# Design review: a minibinder against a bacterial thioesterase

The target is a bacterial thioesterase, or possibly one domain of it. The binding site spans several strands, a loop between two of them, and the N-terminal loop.

Target sequence: MNAFLNASDKTFEYALTIREAHLDTYGHVNNACYVQMFEEARWELITQNGYGIDRVAGSRRGPVILAMDVKFRREVHNRERVVIRTRVTGYPDKIGWMEQILHNEKGEPACVAKFTFGLFDLDKRVLVAPTEEWKRAIGL

Starting minibinder, 81 residues: SMTPRQKSVMESLKSVFNKMFEAWEIVKKNPGNKALREELKEQADFVVDLYERLIGNGELPKQEELAKMHERGVEIRKKLQ

Co-folded model of the target and the binder:
Amino acid sequence: MNAFLNASDKTFEYALTIREAHLDTYGHVNNACYVQMFEEARWELITQNGYGIDRVAGSRRGPVILAMDVKFRREVHNRERVVIRTRVTGYPDKIGWMEQILHNEKGEPACVAKFTFGLFDLDKRVLVAPTEEWKRAIGL
Amino acid sequence: SMTPRQKSVMESLKSVFNKMFEAWEIVKKNPGNKALREELKEQADFVVDLYERLIGNGELPKQEELAKMHERGVEIRKKLQ
Repeated sequence: MNAFLNASDKTFEYALTIREAHLDTYGHVNNACYVQMFEEARWELITQNGYGIDRVAGSRRGPVILAMDVKFRREVHNRERVVIRTRVTGYPDKIGWMEQILHNEKGEPACVAKFTFGLFDLDKRVLVAPTEEWKRAIGL
Repeated sequence: SMTPRQKSVMESLKSVFNKMFEAWEIVKKNPGNKALREELKEQADFVVDLYERLIGNGELPKQEELAKMHERGVEIRKKLQ
């Protein structure tokens, strides 16, 4: 139990294989593509947990990213089988944060990111307190 | 002038700071609880850093109330060192 942070005790995994479209001129994963793959992992996570695009449309409340901090630790090559691990590490109020780490085929951290996020009311265009449905979707 | 999204982010930062100040009062009442202290340290580091990234870099205008909350947050973080 955590008293203040409201961190998740669940880590979600998203496996994918690096393809030619992910690569830069040097044949390594392009820096921007890590951010795209992290986004894919987040959408897969919430979709699997019942908060996919149809539910976002129906509830008129969906995720928004406010900031990100991305560190590039190791190069990743074409055809590597990688795993993105995602965990909400704090969500005490309307603004939360999560860690996403892409592990290379050897299981080593290759890209480490922290995303600042919230639940956005699409009609009023404001951040709102997380609903119980949203909390469950992200492992809380 | 700020958009509704920008206004909401600023109000949300105030709310998050206030939540941290509530946690600080609990930590002060429980000075021997290392786990609570470590949790608050992480919360304070995040909230202070977020303010500096979103507001302090000039991306959104400074607001007097929020700036005072930031100053207090920095002070609390220092006391947790």

Every structure and outcome here is a prediction, with no binding experiment behind it.

The starting binder engages the site with two helices. Helix 1 runs from the strands near target Val126, past the target's Asp93 to Ile95 loop, to target Phe4. Helix 2 returns from Phe4 toward target Trp97 and Thr116. Each trial mutates the best design so far, called the parent sequence, and is compared with it.

## The target's loops and the helices facing them

Trial 1 combines V16I and E39R and ranks worse than the parent sequence. Binder Glu39, on helix 2, lies along target Asn2 to Leu5 and hydrogen-bonds to the backbone of Ala3, Phe4 and Leu5. Arginine keeps only the Phe4 contact and the Leu5 bond. On helix 1, Ile16 trades target Asp93 for Pro92 and Trp97 while staying against Ile95. A carboxylate suits exposed backbone amides, so losing it is a plausible cost, though either mutation could be responsible.

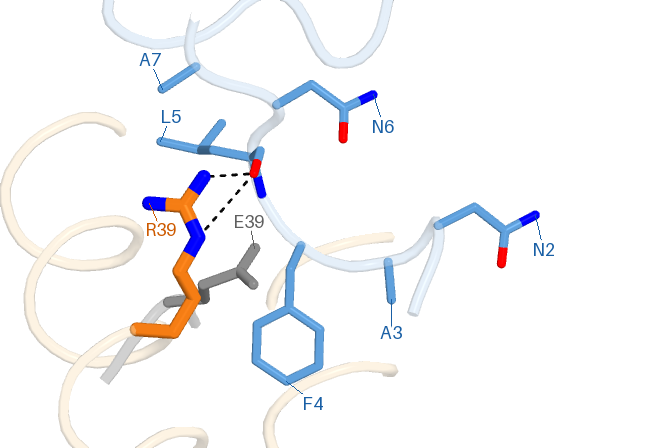
E39R beside target Asn2 to Ala7, with the old side chain gray, the new one orange and target residues blue. The close-ups each come from a single predicted structure, whose polar contacts are dashed; only those that persist from model to model count as bonds in the text.

Trial 2, V47L on helix 2, ranks far worse. Binder Val47 has no lasting contact with the target, and the variant cannot be placed reliably. The larger leucine may disturb nearby packing in this parent sequence, but the contacts offer no explanation.

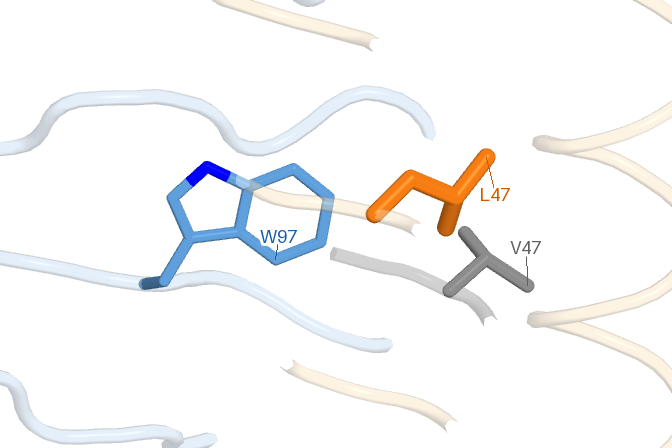
V47L near target Trp97.

Trial 3 makes L40I, which is expected to hurt badly. Binder Leu40 is one of several nonpolar residues around target Phe4, and with isoleucine no dependable binding mode emerges. The two side chains are the same size, so shape is the likelier issue: isoleucine branches next to the backbone and may fit this helical position poorly.

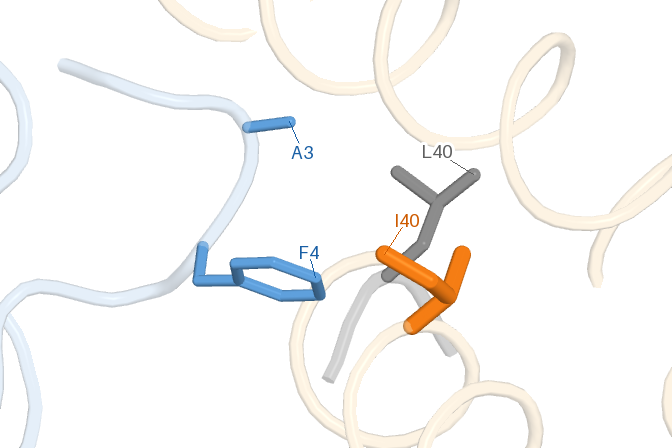
L40I beside target Ala3 and Phe4.

In trial 4, V16T ranks better and enters the parent sequence. Binder Val16 rests against target Asp93 and Ile95, whereas threonine only grazes them. Threonine keeps valine's shape but replaces a methyl with a hydroxyl, which may be more comfortable beside a charged aspartate. No new contact accounts for the gain.

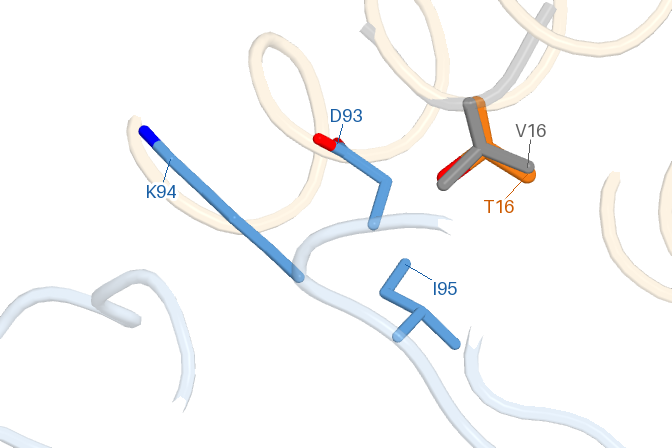
V16T beside target Asp93, Lys94 and Ile95.

## The strand surface

Trial 5 pairs I26M with R53Y, and the result ranks worse. Binder position 26 contacts target Phe4 with either side chain. Binder Arg53 brushes target Ala67, Met68, Asp69 and Thr116, while tyrosine settles on Ala67. Removing a positive charge near Asp69, or putting a more flexible residue against Phe4, could explain the decline.

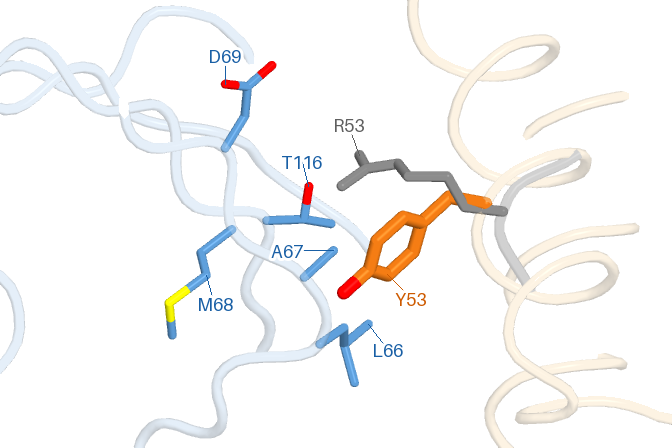
R53Y near target Leu66 to Asp69 and Thr116.

Trial 6 introduces R5F and F46L, which together are expected to help, and both are carried forward. In the parent sequence, binder Arg5 leans on target Phe120. Phenylalanine reaches Val64 and Leu66 as well, matching a nonpolar ring to a nonpolar patch.

On helix 2, Phe46 touches target Ile95, Trp97 and Thr116, and the smaller leucine keeps only Trp97. Meanwhile binder Gln43 picks up target Leu5, and binder Leu50 picks up Trp97, suggesting that the helix seats more comfortably. Neither mutation is tested alone, so the credit belongs to the pair.

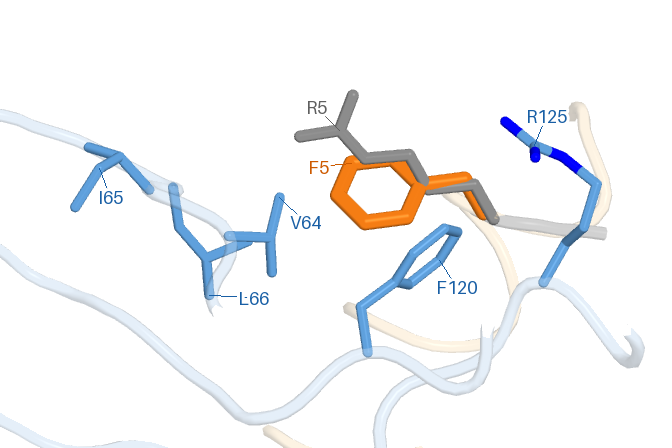
R5F among target Val64, Ile65, Leu66, Phe120 and Arg125.

## Around target Phe4 and Leu5

With Q43F, trial 7 ranks far worse. Binder Gln43 lies against target Leu5, and the phenylalanine variant has no convincing placement on the target. A rigid ring may be too bulky for the space that the flexible, polar glutamine occupies.

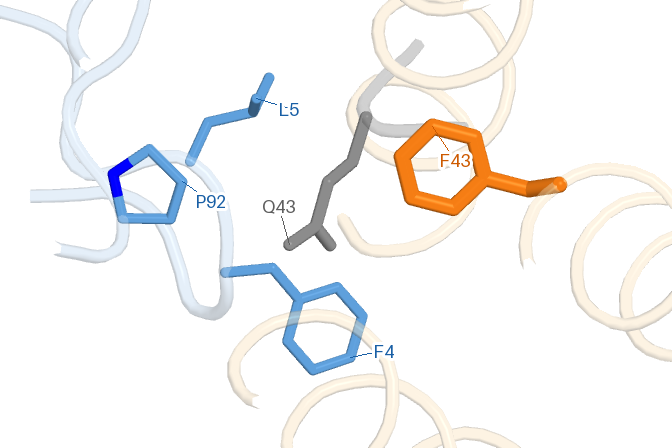
Q43F overlaid on the parent's pose, near target Phe4, Leu5 and Pro92.

Trial 8 tests A23M on helix 1 and ranks worse. Alanine and methionine both contact target Phe4, so the longer chain adds no new partner, and binder Lys19 loses its contact with target Asp93. A small residue here probably lets the helix lie closer to the target.

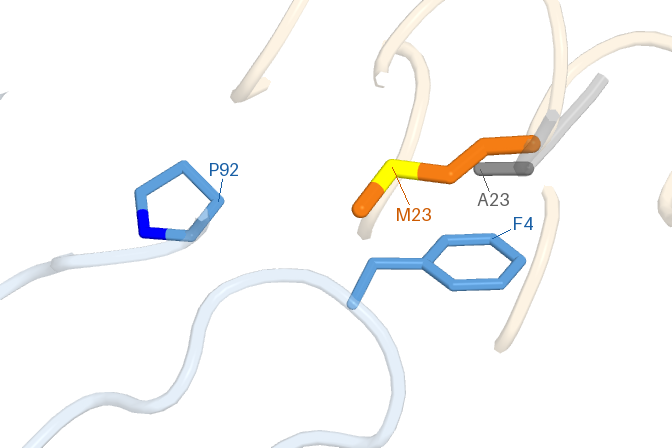
A23M beside target Phe4 and Pro92.

Trial 9, A35E with V47L, is expected to hurt. Binder Glu35 gains a hydrogen bond to the backbone of target Asn2, where alanine has no stable contact, and binder Leu47 turns a glancing contact with target Trp97 into a firmer one. Other contacts appear too, but binder Phe5, Lys19 and Val27 lose target Val64, Asp93 and Phe4, respectively. The gains seem to cost fit elsewhere. The penalty is milder than for V47L in trial 2, although both the parent sequence and the accompanying mutation differ.

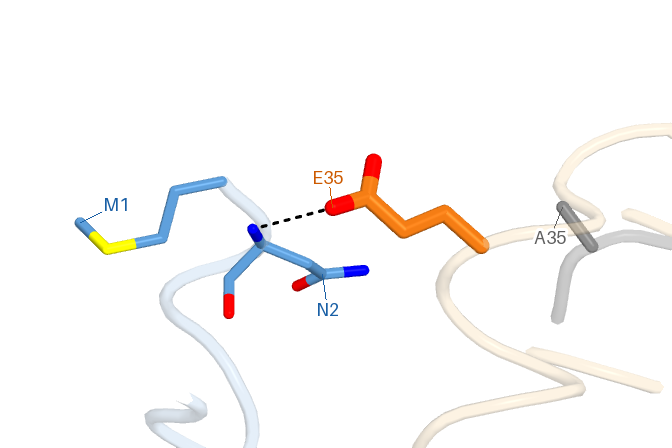
A35E near target Met1 and Asn2.

V27Y and E42I come together in trial 10 and rank worse. Binder Val27 touches target Phe4, but tyrosine finds no lasting partner. Binder position 42 stays against target Leu5 as either glutamate or isoleucine. The lost contact suggests that tyrosine is too large for the cluster around Phe4, though removing the charge at position 42 may also matter.

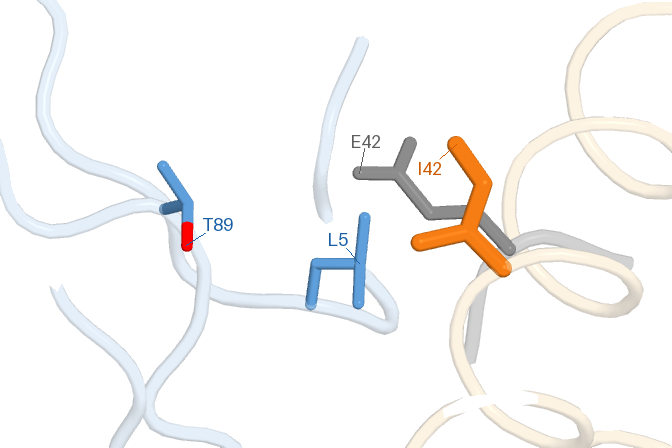
E42I beside target Leu5 and Thr89.

Trial 11 combines V27Y with L36V and ranks far worse. Both binder positions lose target Phe4, as do binder Ala23 and Ile26, so much of the pocket around that ring falls away. Elsewhere, binder Asp49 forms a salt bridge with target Lys114, but binder Arg53 brings a like charge close to the same lysine. Enlarging one wall of the pocket while shortening another probably spoils its shape.

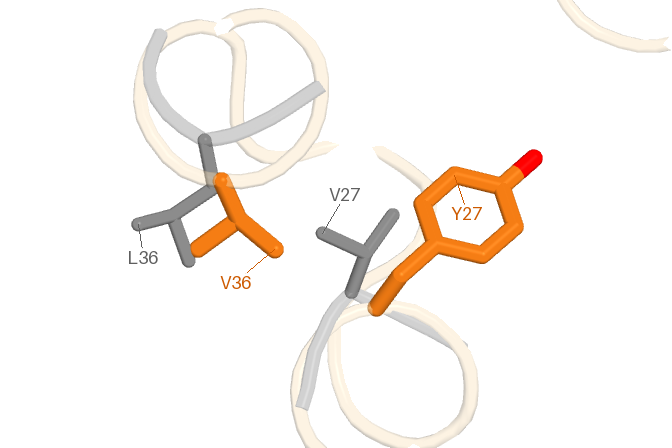
L36V and V27Y, with the old binder overlaid on the new pose and no target residue near enough to draw.

Trial 12 makes Q43F and K62T, a pair expected to hurt substantially. Binder Lys62 sits in a loop with no regular target contact, while binder Gln43 meets target Leu5. The variant again cannot be placed with confidence. Q43F does this alone in trial 7, so it is the likely cause, and K62T does not rescue it.

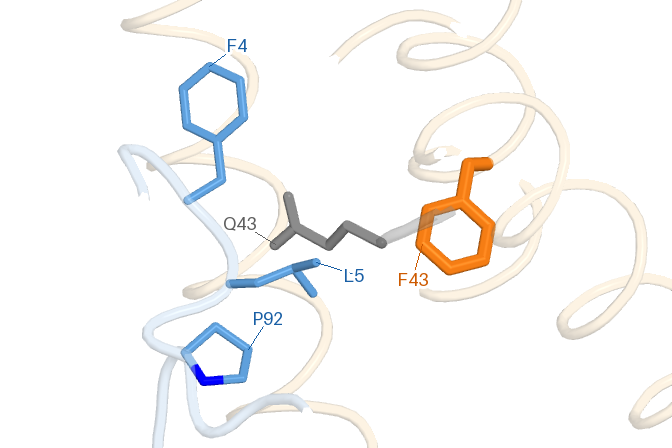
Q43F superimposed on the parent's pose, with target Phe4, Leu5 and Pro92.

## Across the site, from strands to N-terminus

Trial 13, F5Y with R53Q, ranks far worse. In the parent sequence, binder Phe5 covers target Val64, Leu66 and Phe120, while binder Arg53 only skims target Ala67 to Asp69. The variant yields no trustworthy complex to inspect. Burying tyrosine's hydroxyl in a nonpolar patch could be costly, but the loss of arginine cannot be ruled out.

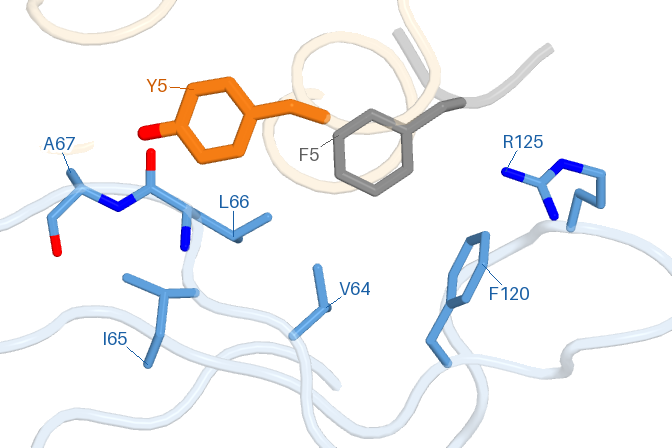
F5Y overlaid on the parent's pose, near target Val64 to Ala67, Phe120 and Arg125.

In trial 14, I26L and the reversion L46F rank far worse. Binder Phe46 reaches target Leu5, Gly90 and Pro92 in addition to Trp97, leucine's sole partner. However, binder positions 26 and 27 both let go of target Phe4, and binder Glu39 loses its bond to the backbone of target Ala3. Wider contact at position 46 apparently does not offset a looser hold on the N-terminal loop, and either mutation could cause that loosening.

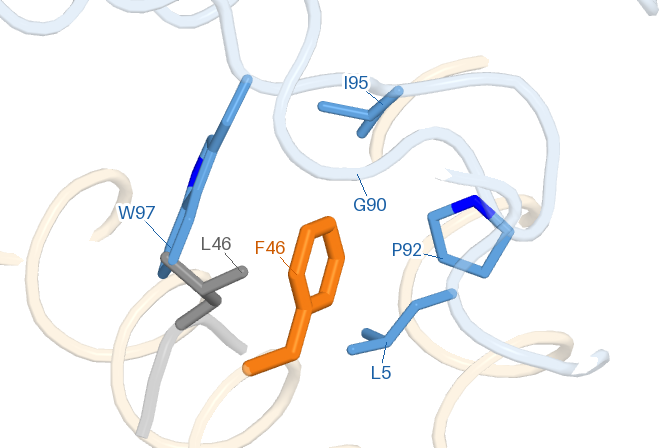
L46F among target Leu5, Gly90, Pro92, Ile95 and Trp97.

Trial 15 joins F5Y to I26E and is expected to hurt severely. Both mutations add polarity at nonpolar contacts: a hydroxyl by target Val64, Leu66 and Phe120, and a charge by target Phe4. The modelled placement is too uncertain to assign new contacts. Two poor outcomes now involve F5Y, which casts suspicion on it without isolating it.

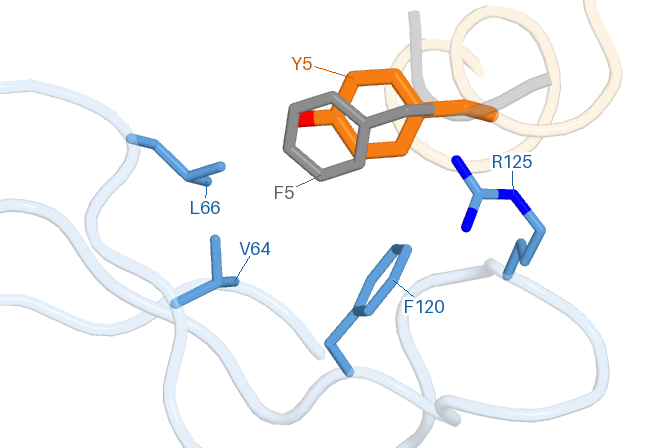
F5Y with target Val64, Leu66, Phe120 and Arg125.

Trial 16 brings in E39P and L40Y and ranks about level, leaving the parent sequence unchanged. Binder Pro39 gives up glutamate's hydrogen bonds to the target backbone and only brushes Leu5. Binder Tyr40 keeps leucine's contact with target Phe4 and adds Met1. The binder also shifts, its Phe5 leaving target Val64 and gaining Val126 and Leu127. This different arrangement may compensate for the lost bonds.

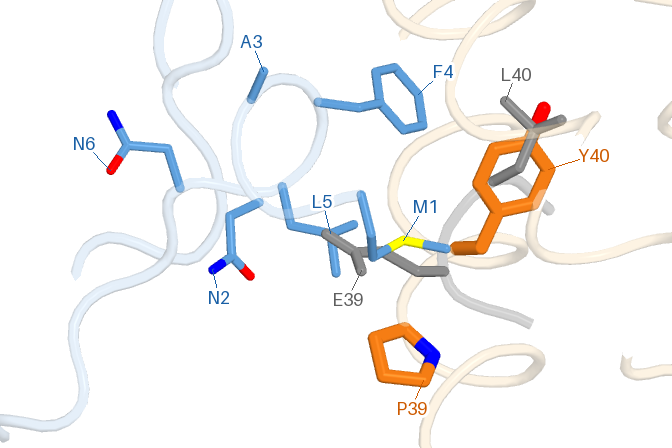
E39P and L40Y alongside target Met1 to Asn6.

## The whole interface

The best design is the one from trial 6, carrying R5F, V16T and F46L. It ranks far better than the start, and its interface is predicted with confidence.

Final sequence: SMTPFQKSVMESLKSTFNKMFEAWEIVKKNPGNKALREELKEQADLVVDLYERLIGNGELPKQEELAKMHERGVEIRKKLQ

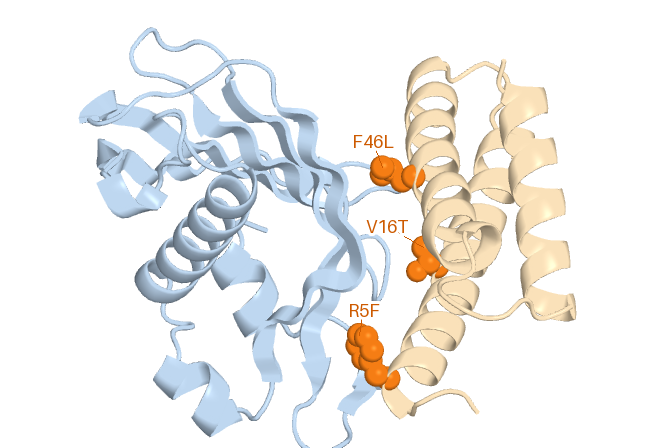
The final complex, with the target pale blue, the binder pale orange and the side chains changed by R5F, V16T and F46L as orange spheres.

The predictions favor a close-fitting nonpolar pocket for target Phe4, built from binder Ala23, Ile26, Val27, Leu36 and Leu40. Beside it, binder Glu39 bonds to the loop's backbone, and binder Glu42 and Gln43 rest on target Leu5. Those bonds are worth keeping, although a shifted arrangement with Pro39 and Tyr40 ranks similarly without them.

On the strands, the favored combination is binder Phe5 against target Val64, Leu66 and Phe120, with binder Leu46 and Leu50 against target Trp97. Near target Asp93, the small, polar Thr16 is preferred to valine.

The clearest things to avoid on the binder are extra bulk at positions 23, 43 and 47, and isoleucine at 40. Paired mutations also argue, less directly, against tyrosine at 5 or 27 and against replacing Ile26 or Arg53. New contacts are generally not expected to help when they come at the expense of the fit around target Phe4.